Side-chain edits to a nanobody against a methionine sulfoxide reductase

The target was a peptide methionine sulfoxide reductase from Gammaproteobacteria, possibly just one domain of it.

Target sequence: MTGTPIQTRPARDMARPLPEGSFTVFLRGRPITATLTPRARRAAEALGAAMVVEMELFFSCLLRKRLRFHQADTAPESVLEPVELYPGLSLLFRPIVAEVCNIDTLEGEPPVRTMPAKRADAFIPKWVSIDHRSGDWVGEFGY

Starting nanobody: QVQLQESGGGLVQAGGSLRLSCAASGNTYGLNAMGWYRQAPGKEREFVAAILGDVDTNYADSVKGRFTISRDNAKNTVYLQMNSLKPEDTAVYYCASLAYDYWGQGTQVTVSS

The two are predicted to dock like this:
């Protein structure tokens, strides 16, 4: 059944509270420690629409790790299946490769190649940290 | 293009140690993400270890605590220190620039019981 996703409804009546502190999710069998600050926890429990947290590992002449936040309907494709952090909040790992070093000066999104899933296993992060400050989602991930 | 050359393989008794080296030459843009893979006869190539930048490392569960990946940026060289070797570590070990899919020729590691 492909009906209305549960995460499109107000989350409060449907959701279990996020655990305090850190908790573990699994991506391709690899554990990832997720930590949401109290502000981020409250924001996640109050979500009105589904969100995706992208762990972007970007390879160019510089290595860039970046946590990005998307509404679910605009999230980029992933070579790895997303995992749920909380109803309506998914975690996506996106290892991508650019052929150019000047990605910060390019108009629009740079040309990228998606890393094959088998090779992406080498880069699955070990932790993600999420906060919500002044109306904005922020965070980081690492190894 | 990047050229990768492995060295340091050989025959060693179980419980022993080897250090593999991977020297990189040519256009070195792809060296910010380096790794080691291995392939035993009749098996698919499998991930062993990766180093991202200077300090971020990741390991296959089968080698954690026994193998250490490191790099020397001045020499454009990546290392794999392999300790407490077991017969099941026997394989051809390949160095790779993971972001750009460049691979070395491989070096044989044979662990005898």
């Amino acid at each position: 059944m492909t009906g209305t996703p549960i995460q499109t409804r107000p989350a409060r009546d449907m959701a279990r509270p996020l655990p305090e502190g850190s908790f573990t999710v699994f991506l391709r069998g690899r554990p990832i420690t997720a930590t949401l600050t109290p502000r981020a926890r409250r924001a996640a429990e109050a979500l009105g629409a589904a969100m995706v947290v992208e762990m972007e590992l970007f390879f160019s002449c510089l290595l860039r790790k970046r946590l990005r936040f998307h509404q679910a309907d605009t999230a980029p494709e992933s070579v790895l299946e997303p995992v749920e952090l909380y109803p309506g909040l998914s975690l996506l790992f996106r290892p991508i490769v650019a052929e150019v070093c000047n990605i910060d000066t390019l108009e629009g999104e740079p040309p990228v190649r998606t890393m094959p899933a088998k090779r992406a296993d080498a880069f699955i992060p070990k932790w993600v940290s999420i906060d919500h400050r002044s109306g904005d989602w922020v965070g980081e991930f690492g190894y | 293009q990047v050229q990768l050359q492995e060295s340091g393989g050989g025959l060693v008794q179980a419980g022993g140690s080897l250090r593999l080296s991977c020297a990189a030459s040519g256009n070195t843009y792809g060296l910010n993400a380096m790794g080691w893979y291995r392939q035993a006869p009749g098996k698919e190539r499998e991930f062993v270890a990766a180093i991202l930048g200077d300090v971020d490392t990741n390991y296959a569960d089968s080698v954690k605590g026994r193998f250490t990946i490191s790099r020397d940026n001045a020499k454009n060289t990546v290392y794999l220190q392999m300790n407490s070797l077991k017969p099941e570590d026997t394989a051809v070990y390949y160095c790779a620039s993971l972001a750009y899919d460049y691979w070395g020729q491989g070096t044989q590691v044979t662990v005898s019981s």

The site combined a hydrophobic patch (the target's Leu57, Phe59, Leu63, Val97, Phe123 and Tyr143) with basic residues, including Lys65 on a strand and Arg119 on a helix. Numbering runs sequentially along each chain, not by an antibody scheme. All structures and outcomes here were computed, not measured in an assay. Each round was made on the best design so far, the template, and compared with it.

Round one put glycine in place of the binder's Ala33, a CDR1 residue that packed against the target's Phe59 and Phe123. The variant was predicted to perform better and became the template. Gly33 only grazed those rings, but the binder's Leu52 gained contacts with the target's Leu57 and Leu63. Removing the methyl group probably let the neighboring surface settle closer.

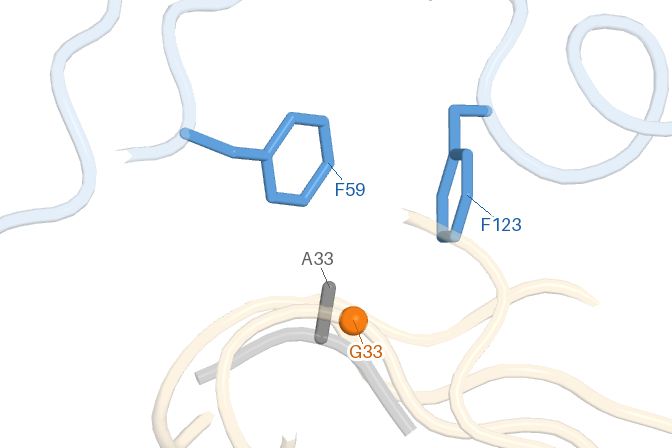
Glycine in place of Ala33 by the target's Phe59 and Phe123, with the old side chain gray, the new one orange and target residues blue. Throughout, dashed lines are the polar contacts of just the one model drawn; the text counts only contacts that most of the models share.

Round two tried glutamine in place of Asp101 in CDR3, which lay against the target's Arg119 and formed a salt bridge with it. Predicted binding was far looser, and no reliable pose emerged. Glutamine can hydrogen bond but has no charge, so the lost ion pair was a likely cause.

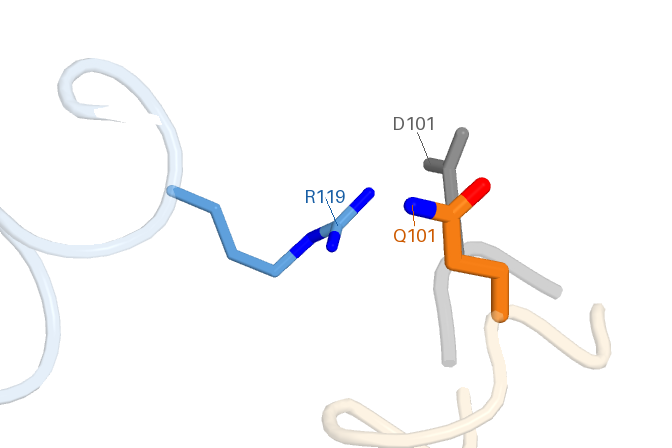
Glutamine in place of Asp101, with the target's Arg119.

Round three placed leucine at Gly53, a CDR2 residue that just brushed the target's Leu63. The prediction marked this as probably a worse binder. Leu53 did pack against Leu63, so the contacts did not explain the loss, though the loop may have needed glycine's flexibility.

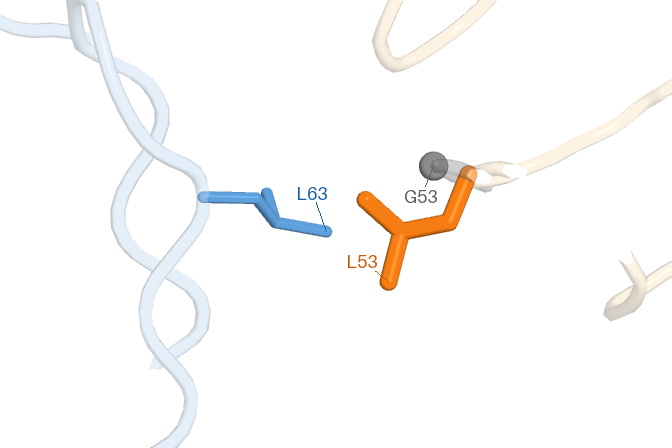
Leucine in place of Gly53, with the target's Leu63.

Round four combined phenylalanine in place of Leu52 with aspartate in place of Tyr100. Leu52, in CDR2, touched the target's Leu57, Leu63, Phe123 and Tyr143, while Tyr100, in CDR3, rested on its Val97. The expected effect on affinity was severely detrimental, with no dependable pose. This round alone could not assign the blame to either edit.

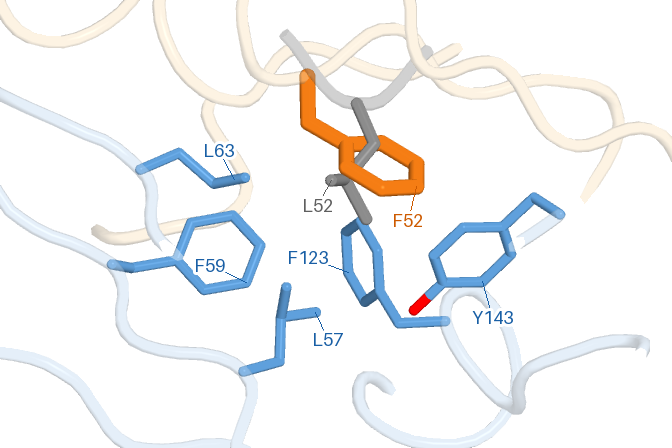
Phenylalanine in place of Leu52, with the target's Leu57, Phe59, Leu63, Phe123 and Tyr143.

Round five used isoleucine in place of Leu98 in CDR3, which packed against the target's Arg119 and Phe123 and hydrogen bonded to Arg119 through its backbone. The variant outperformed the template in the prediction, and the edit was carried forward alongside Gly33. Ile98 kept those contacts and added the target's Ala122. Branching nearer the backbone apparently suited the face of this helix.

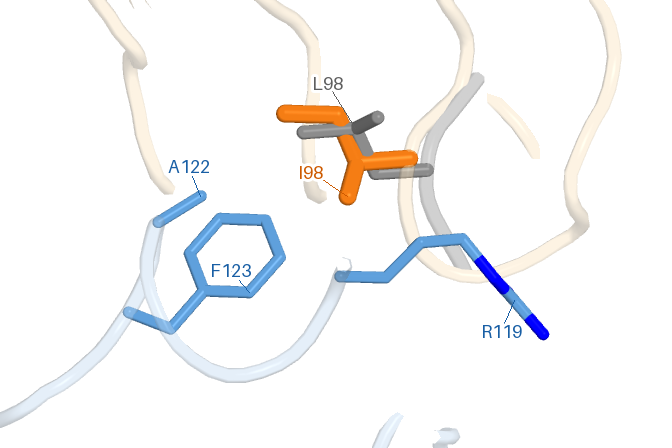
Isoleucine in place of Leu98, with the target's Arg119, Ala122 and Phe123.

Round six tested aspartate in place of Tyr100 alone, replacing the ring that lay on the target's Val97. Computed binding was much weaker, and the complex could not be modelled with confidence. A charge beside that hydrophobic residue may have been costly. This edit could have accounted for round four by itself, leaving Phe52 unjudged.

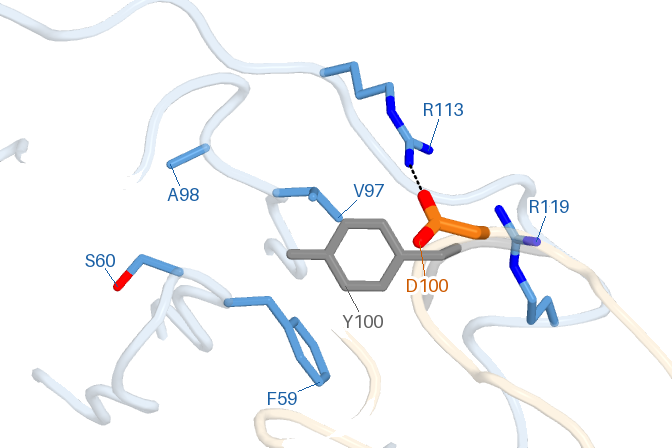
Aspartate in place of Tyr100, with target residues including Phe59, Val97 and Arg119.

Round seven paired tryptophan in place of Asp56 with serine in place of Tyr100. Asp56, in CDR2, made a salt bridge with the target's Lys65 and touched its Tyr143, and Tyr100 still contacted Val97. The model rated this as probably a much worse binder and found no convincing pose. Both an ion pair and an aromatic contact had been removed, and their effects could not be separated here.

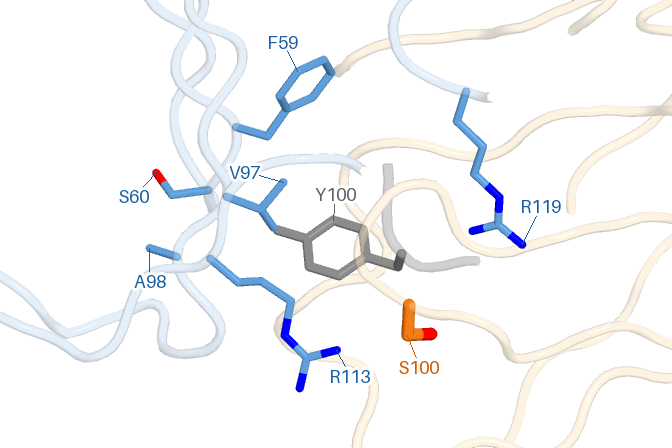
Serine in place of Tyr100, with target residues including Phe59, Val97 and Arg119.

Round eight put phenylalanine in place of Tyr100, keeping the ring that met the target's Val97 but dropping its hydroxyl. The predicted effect on affinity was strongly negative, again without a trustworthy pose. Tyr100 had hydrogen bonded to the backbone of the target's Ala98 in the starting design, but that bond was not evident in the template, so the contacts offered no clear explanation.

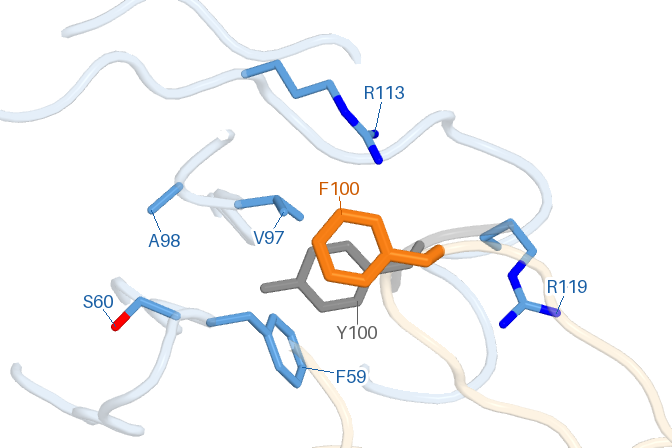
Phenylalanine in place of Tyr100, with target residues including Val97 and Ala98.

Round nine tried aspartate in place of Gly33, which lightly touched the target's Phe59 and Phe123. The variant was predicted to perform far worse than the template, and its placement was uncertain. A carboxylate there would probably have been both crowded and cut off from water by the two rings.

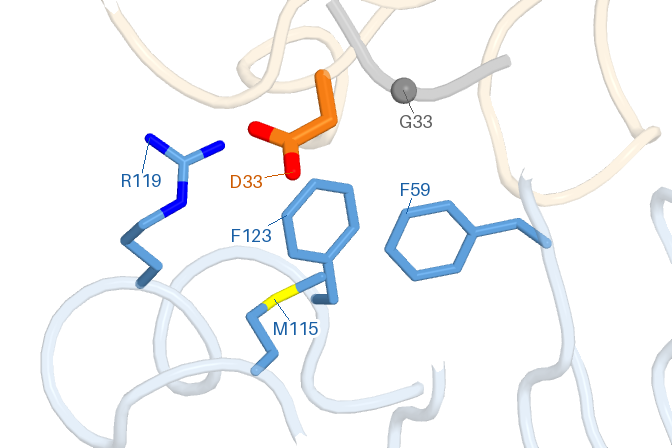
Aspartate in place of Gly33, with the target's Phe59, Met115, Arg119 and Phe123.

Round ten put tyrosine in place of Asp101, the salt-bridge partner of the target's Arg119. Modelled binding was looser than the template's. Tyr101 still packed against Arg119, but the salt bridge was gone. An aromatic ring can lie along an arginine, which may be why it cost less than glutamine had.

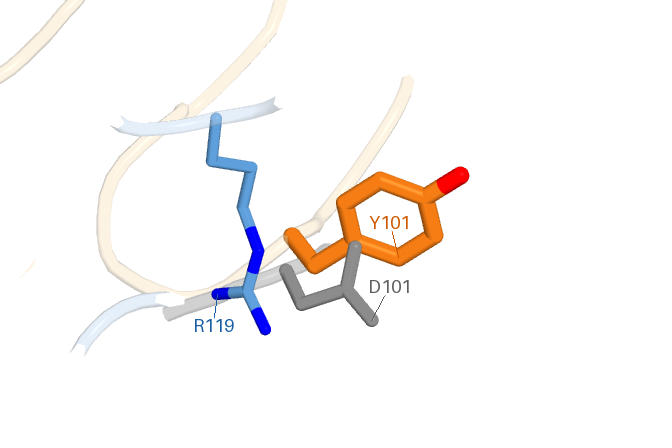
Tyrosine in place of Asp101, with the target's Arg119.

Round eleven used alanine in place of Tyr100, trimming the side chain on the target's Val97 to a methyl group. The prediction was a probably neutral change, and the template stayed. Ala100 barely reached the target's Arg119, but CDR1 rearranged. The binder's Tyr29 left the target's Cys61 and Cys101 for Val97, while the binder's Thr28 picked up Cys61. One tyrosine seemingly covered for the other, though why this rescued only the alanine variant was unclear.

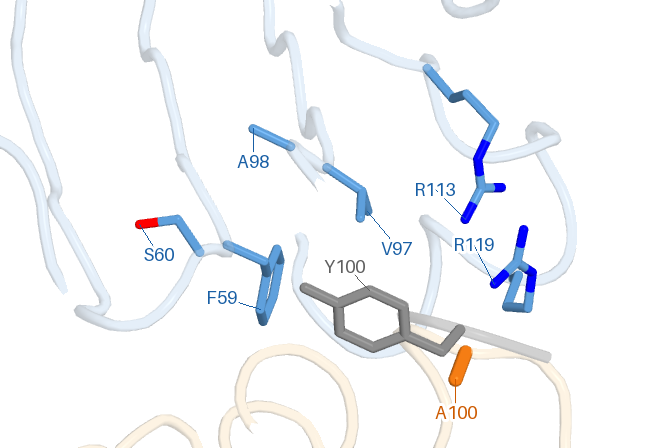
Alanine in place of Tyr100, with target residues including Val97 and Arg119.

Round twelve tested serine in place of Tyr100 by itself, again removing the ring from the target's Val97. The expected effect on affinity was very harmful, and no pose was credible. Serine is only a hydroxyl larger than alanine, so a polar group may have been unwelcome this near the backbone. This edit was enough to account for round seven, so Trp56 also remained unjudged.

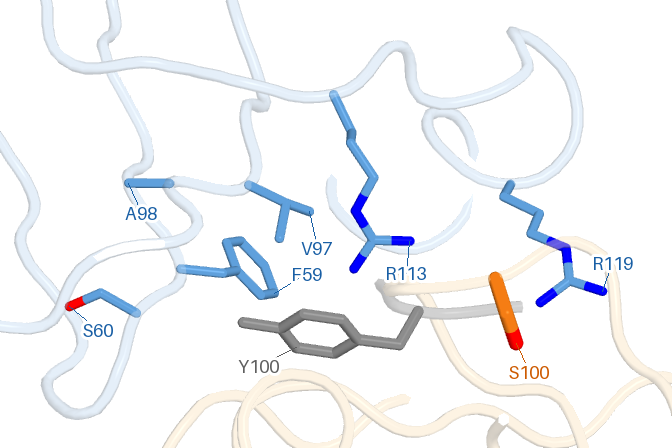
Serine in place of Tyr100, with target residues including Phe59, Ser60 and Val97.

Round thirteen put lysine in place of Asp101, reversing the charge paired with the target's Arg119. The variant did far worse than the template in the prediction and had no reliable pose. Repulsion probably added to the loss of the salt bridge, and all three replacements here pointed to a preference for negative charge.

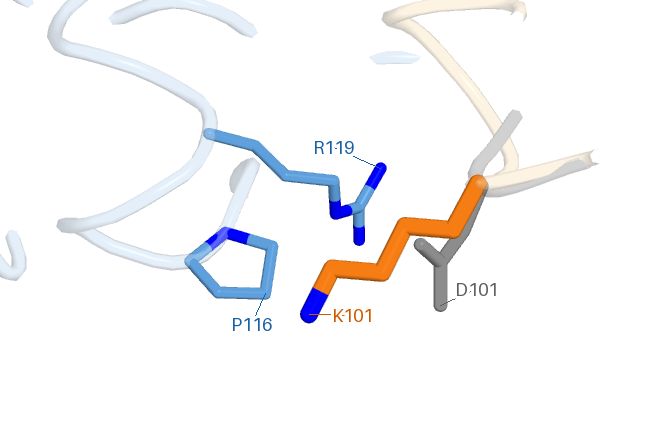
Lysine in place of Asp101, laid onto the template's pose, with the target's Pro116 and Arg119.

Round fourteen tried proline in place of Ala99 in CDR3, which packed against the target's Phe59 and made a backbone hydrogen bond to its Arg119. Predicted binding was much looser, with no well-defined pose. Proline restricts the backbone and lacks an amide hydrogen, so it may have distorted the stretch that held Arg119.

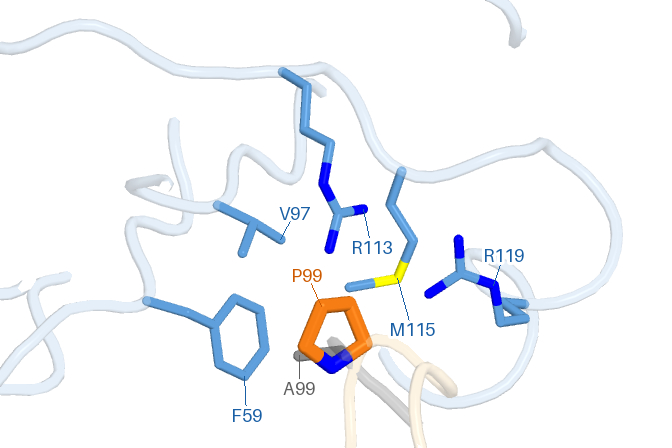
Proline in place of Ala99, laid onto the template's pose, with target residues including Phe59 and Arg119.

Round fifteen put valine in place of Gly33, at the edge of the target's Phe59 and Phe123. This was computed to be probably a far worse binder, and it could not be placed confidently. Since hydrophobic valine fared as poorly as aspartate, and even alanine had trailed glycine, lack of room was the simplest reading.

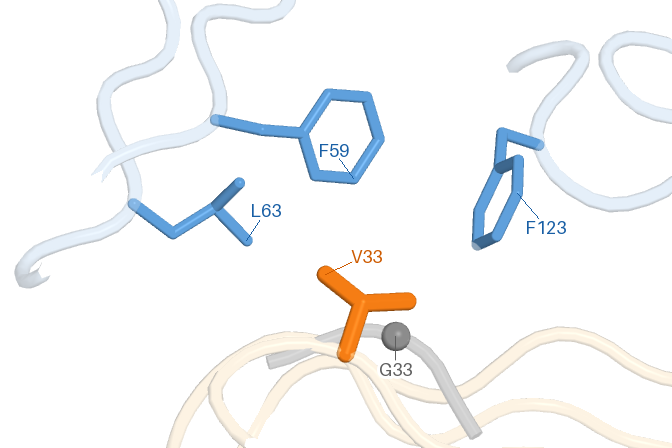
Valine in place of Gly33, with the target's Phe59, Leu63 and Phe123.

Round sixteen used tryptophan in place of Asn58 in CDR2, which hydrogen bonded to the backbone of the target's Ala122. The modelled effect on affinity was sharply detrimental. The nanobody took a different pose, with Trp58 against the target's Phe59 and Val97 and hydrogen bonded to the backbone of its Ala98. The indole probably could not fit where the small amide had sat, and its new contacts did not compensate.

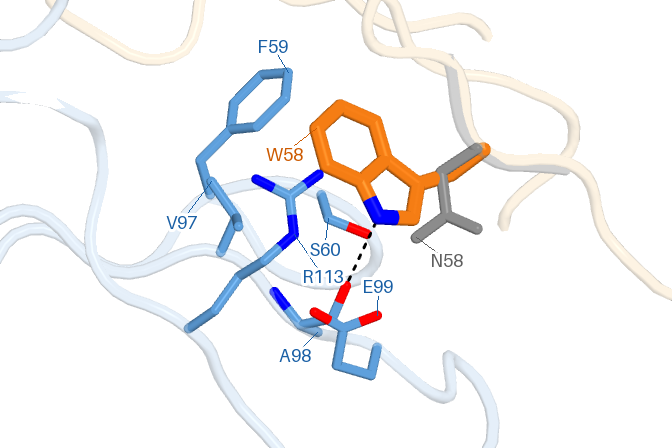
Tryptophan in place of Asn58, with the template laid onto the variant's pose and target residues including Phe59, Val97 and Ala98.

Round seventeen combined glycine in place of Tyr29 with isoleucine in place of Leu52. Tyr29 packed against the target's Cys61 and Cys101, and Leu52 against its Leu57, Leu63, Phe123 and Tyr143. The variant was predicted to beat the template, and both edits were kept. Gly29 only skimmed the target's Ser60 and Cys61, while Ile52 lost Leu63 and retained its other partners. These thinner contacts did not explain the gain, and neither edit could be credited alone.

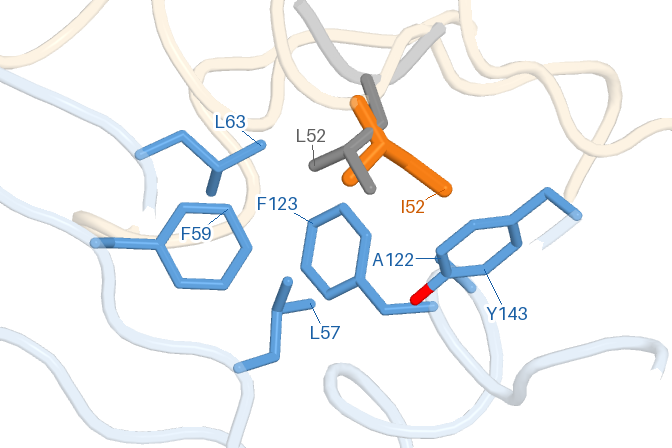
Isoleucine in place of Leu52, with target residues including Leu57, Leu63, Phe123 and Tyr143.

Round eighteen put asparagine in place of both Asp54 and Tyr59, CDR2 residues with no consistent target contact. Predicted binding was about equivalent, so the template was unchanged. Neither asparagine made a steady contact either, which suggested that both positions lay outside the working interface.

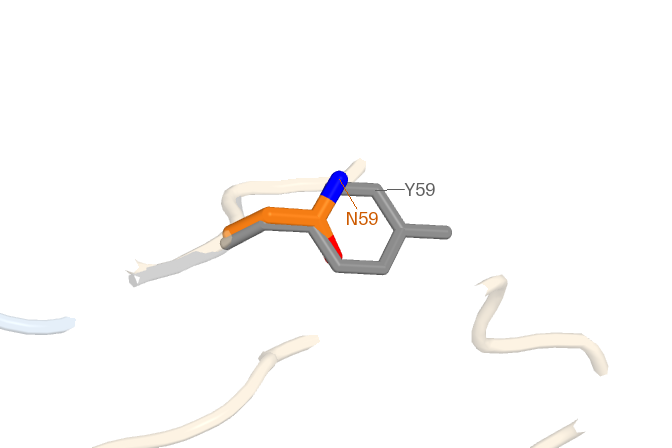
Asparagine in place of Tyr59, with no target residue close enough to be drawn.

The best design overall came from round seventeen and carried Gly29, Gly33, Ile52 and Ile98. It had a confident modelled interface and was predicted to bind far better than the starting nanobody.

Final nanobody: QVQLQESGGGLVQAGGSLRLSCAASGNTGGLNGMGWYRQAPGKEREFVAAIIGDVDTNYADSVKGRFTISRDNAKNTVYLQMNSLKPEDTAVYYCASIAYDYWGQGTQVTVSS

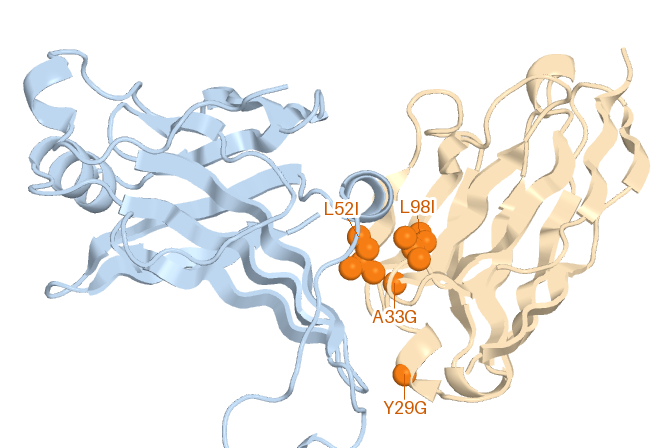
The whole final complex, with the target pale blue, the binder pale orange and the side chains that differ from the start as orange spheres.

For this target, the predictions favored a close fit over added bulk. On the hydrophobic patch, that meant glycine at binder position 33, isoleucine at 98 against the target's Arg119, Ala122 and Phe123, and an aliphatic residue at 52 against its Leu57, Phe123 and Tyr143. The binder's Ala99 and Tyr100 covered the target's Phe59 and Val97, and alanine was the only tolerated substitute tried at 100, while Tyr29 was still present.

Among the polar contacts, the predictions most clearly favored the binder's Asp101 against the target's Arg119, and its small Asn58 bonded to the target backbone at Ala122 and Ile124. The final model also paired the binder's Asp56 and Glu44 with the target's Lys65 and Lys118, and hydrogen bonded the binder's Asn32 and Thr57 to the target's Ser60/Cys61 backbone and Lys126, respectively, though none of these was tested alone. The predictions argued against any side chain at 33, bulk at 53 or 58, proline at 99, aspartate, serine or phenylalanine at 100, and giving up the negative charge at 101.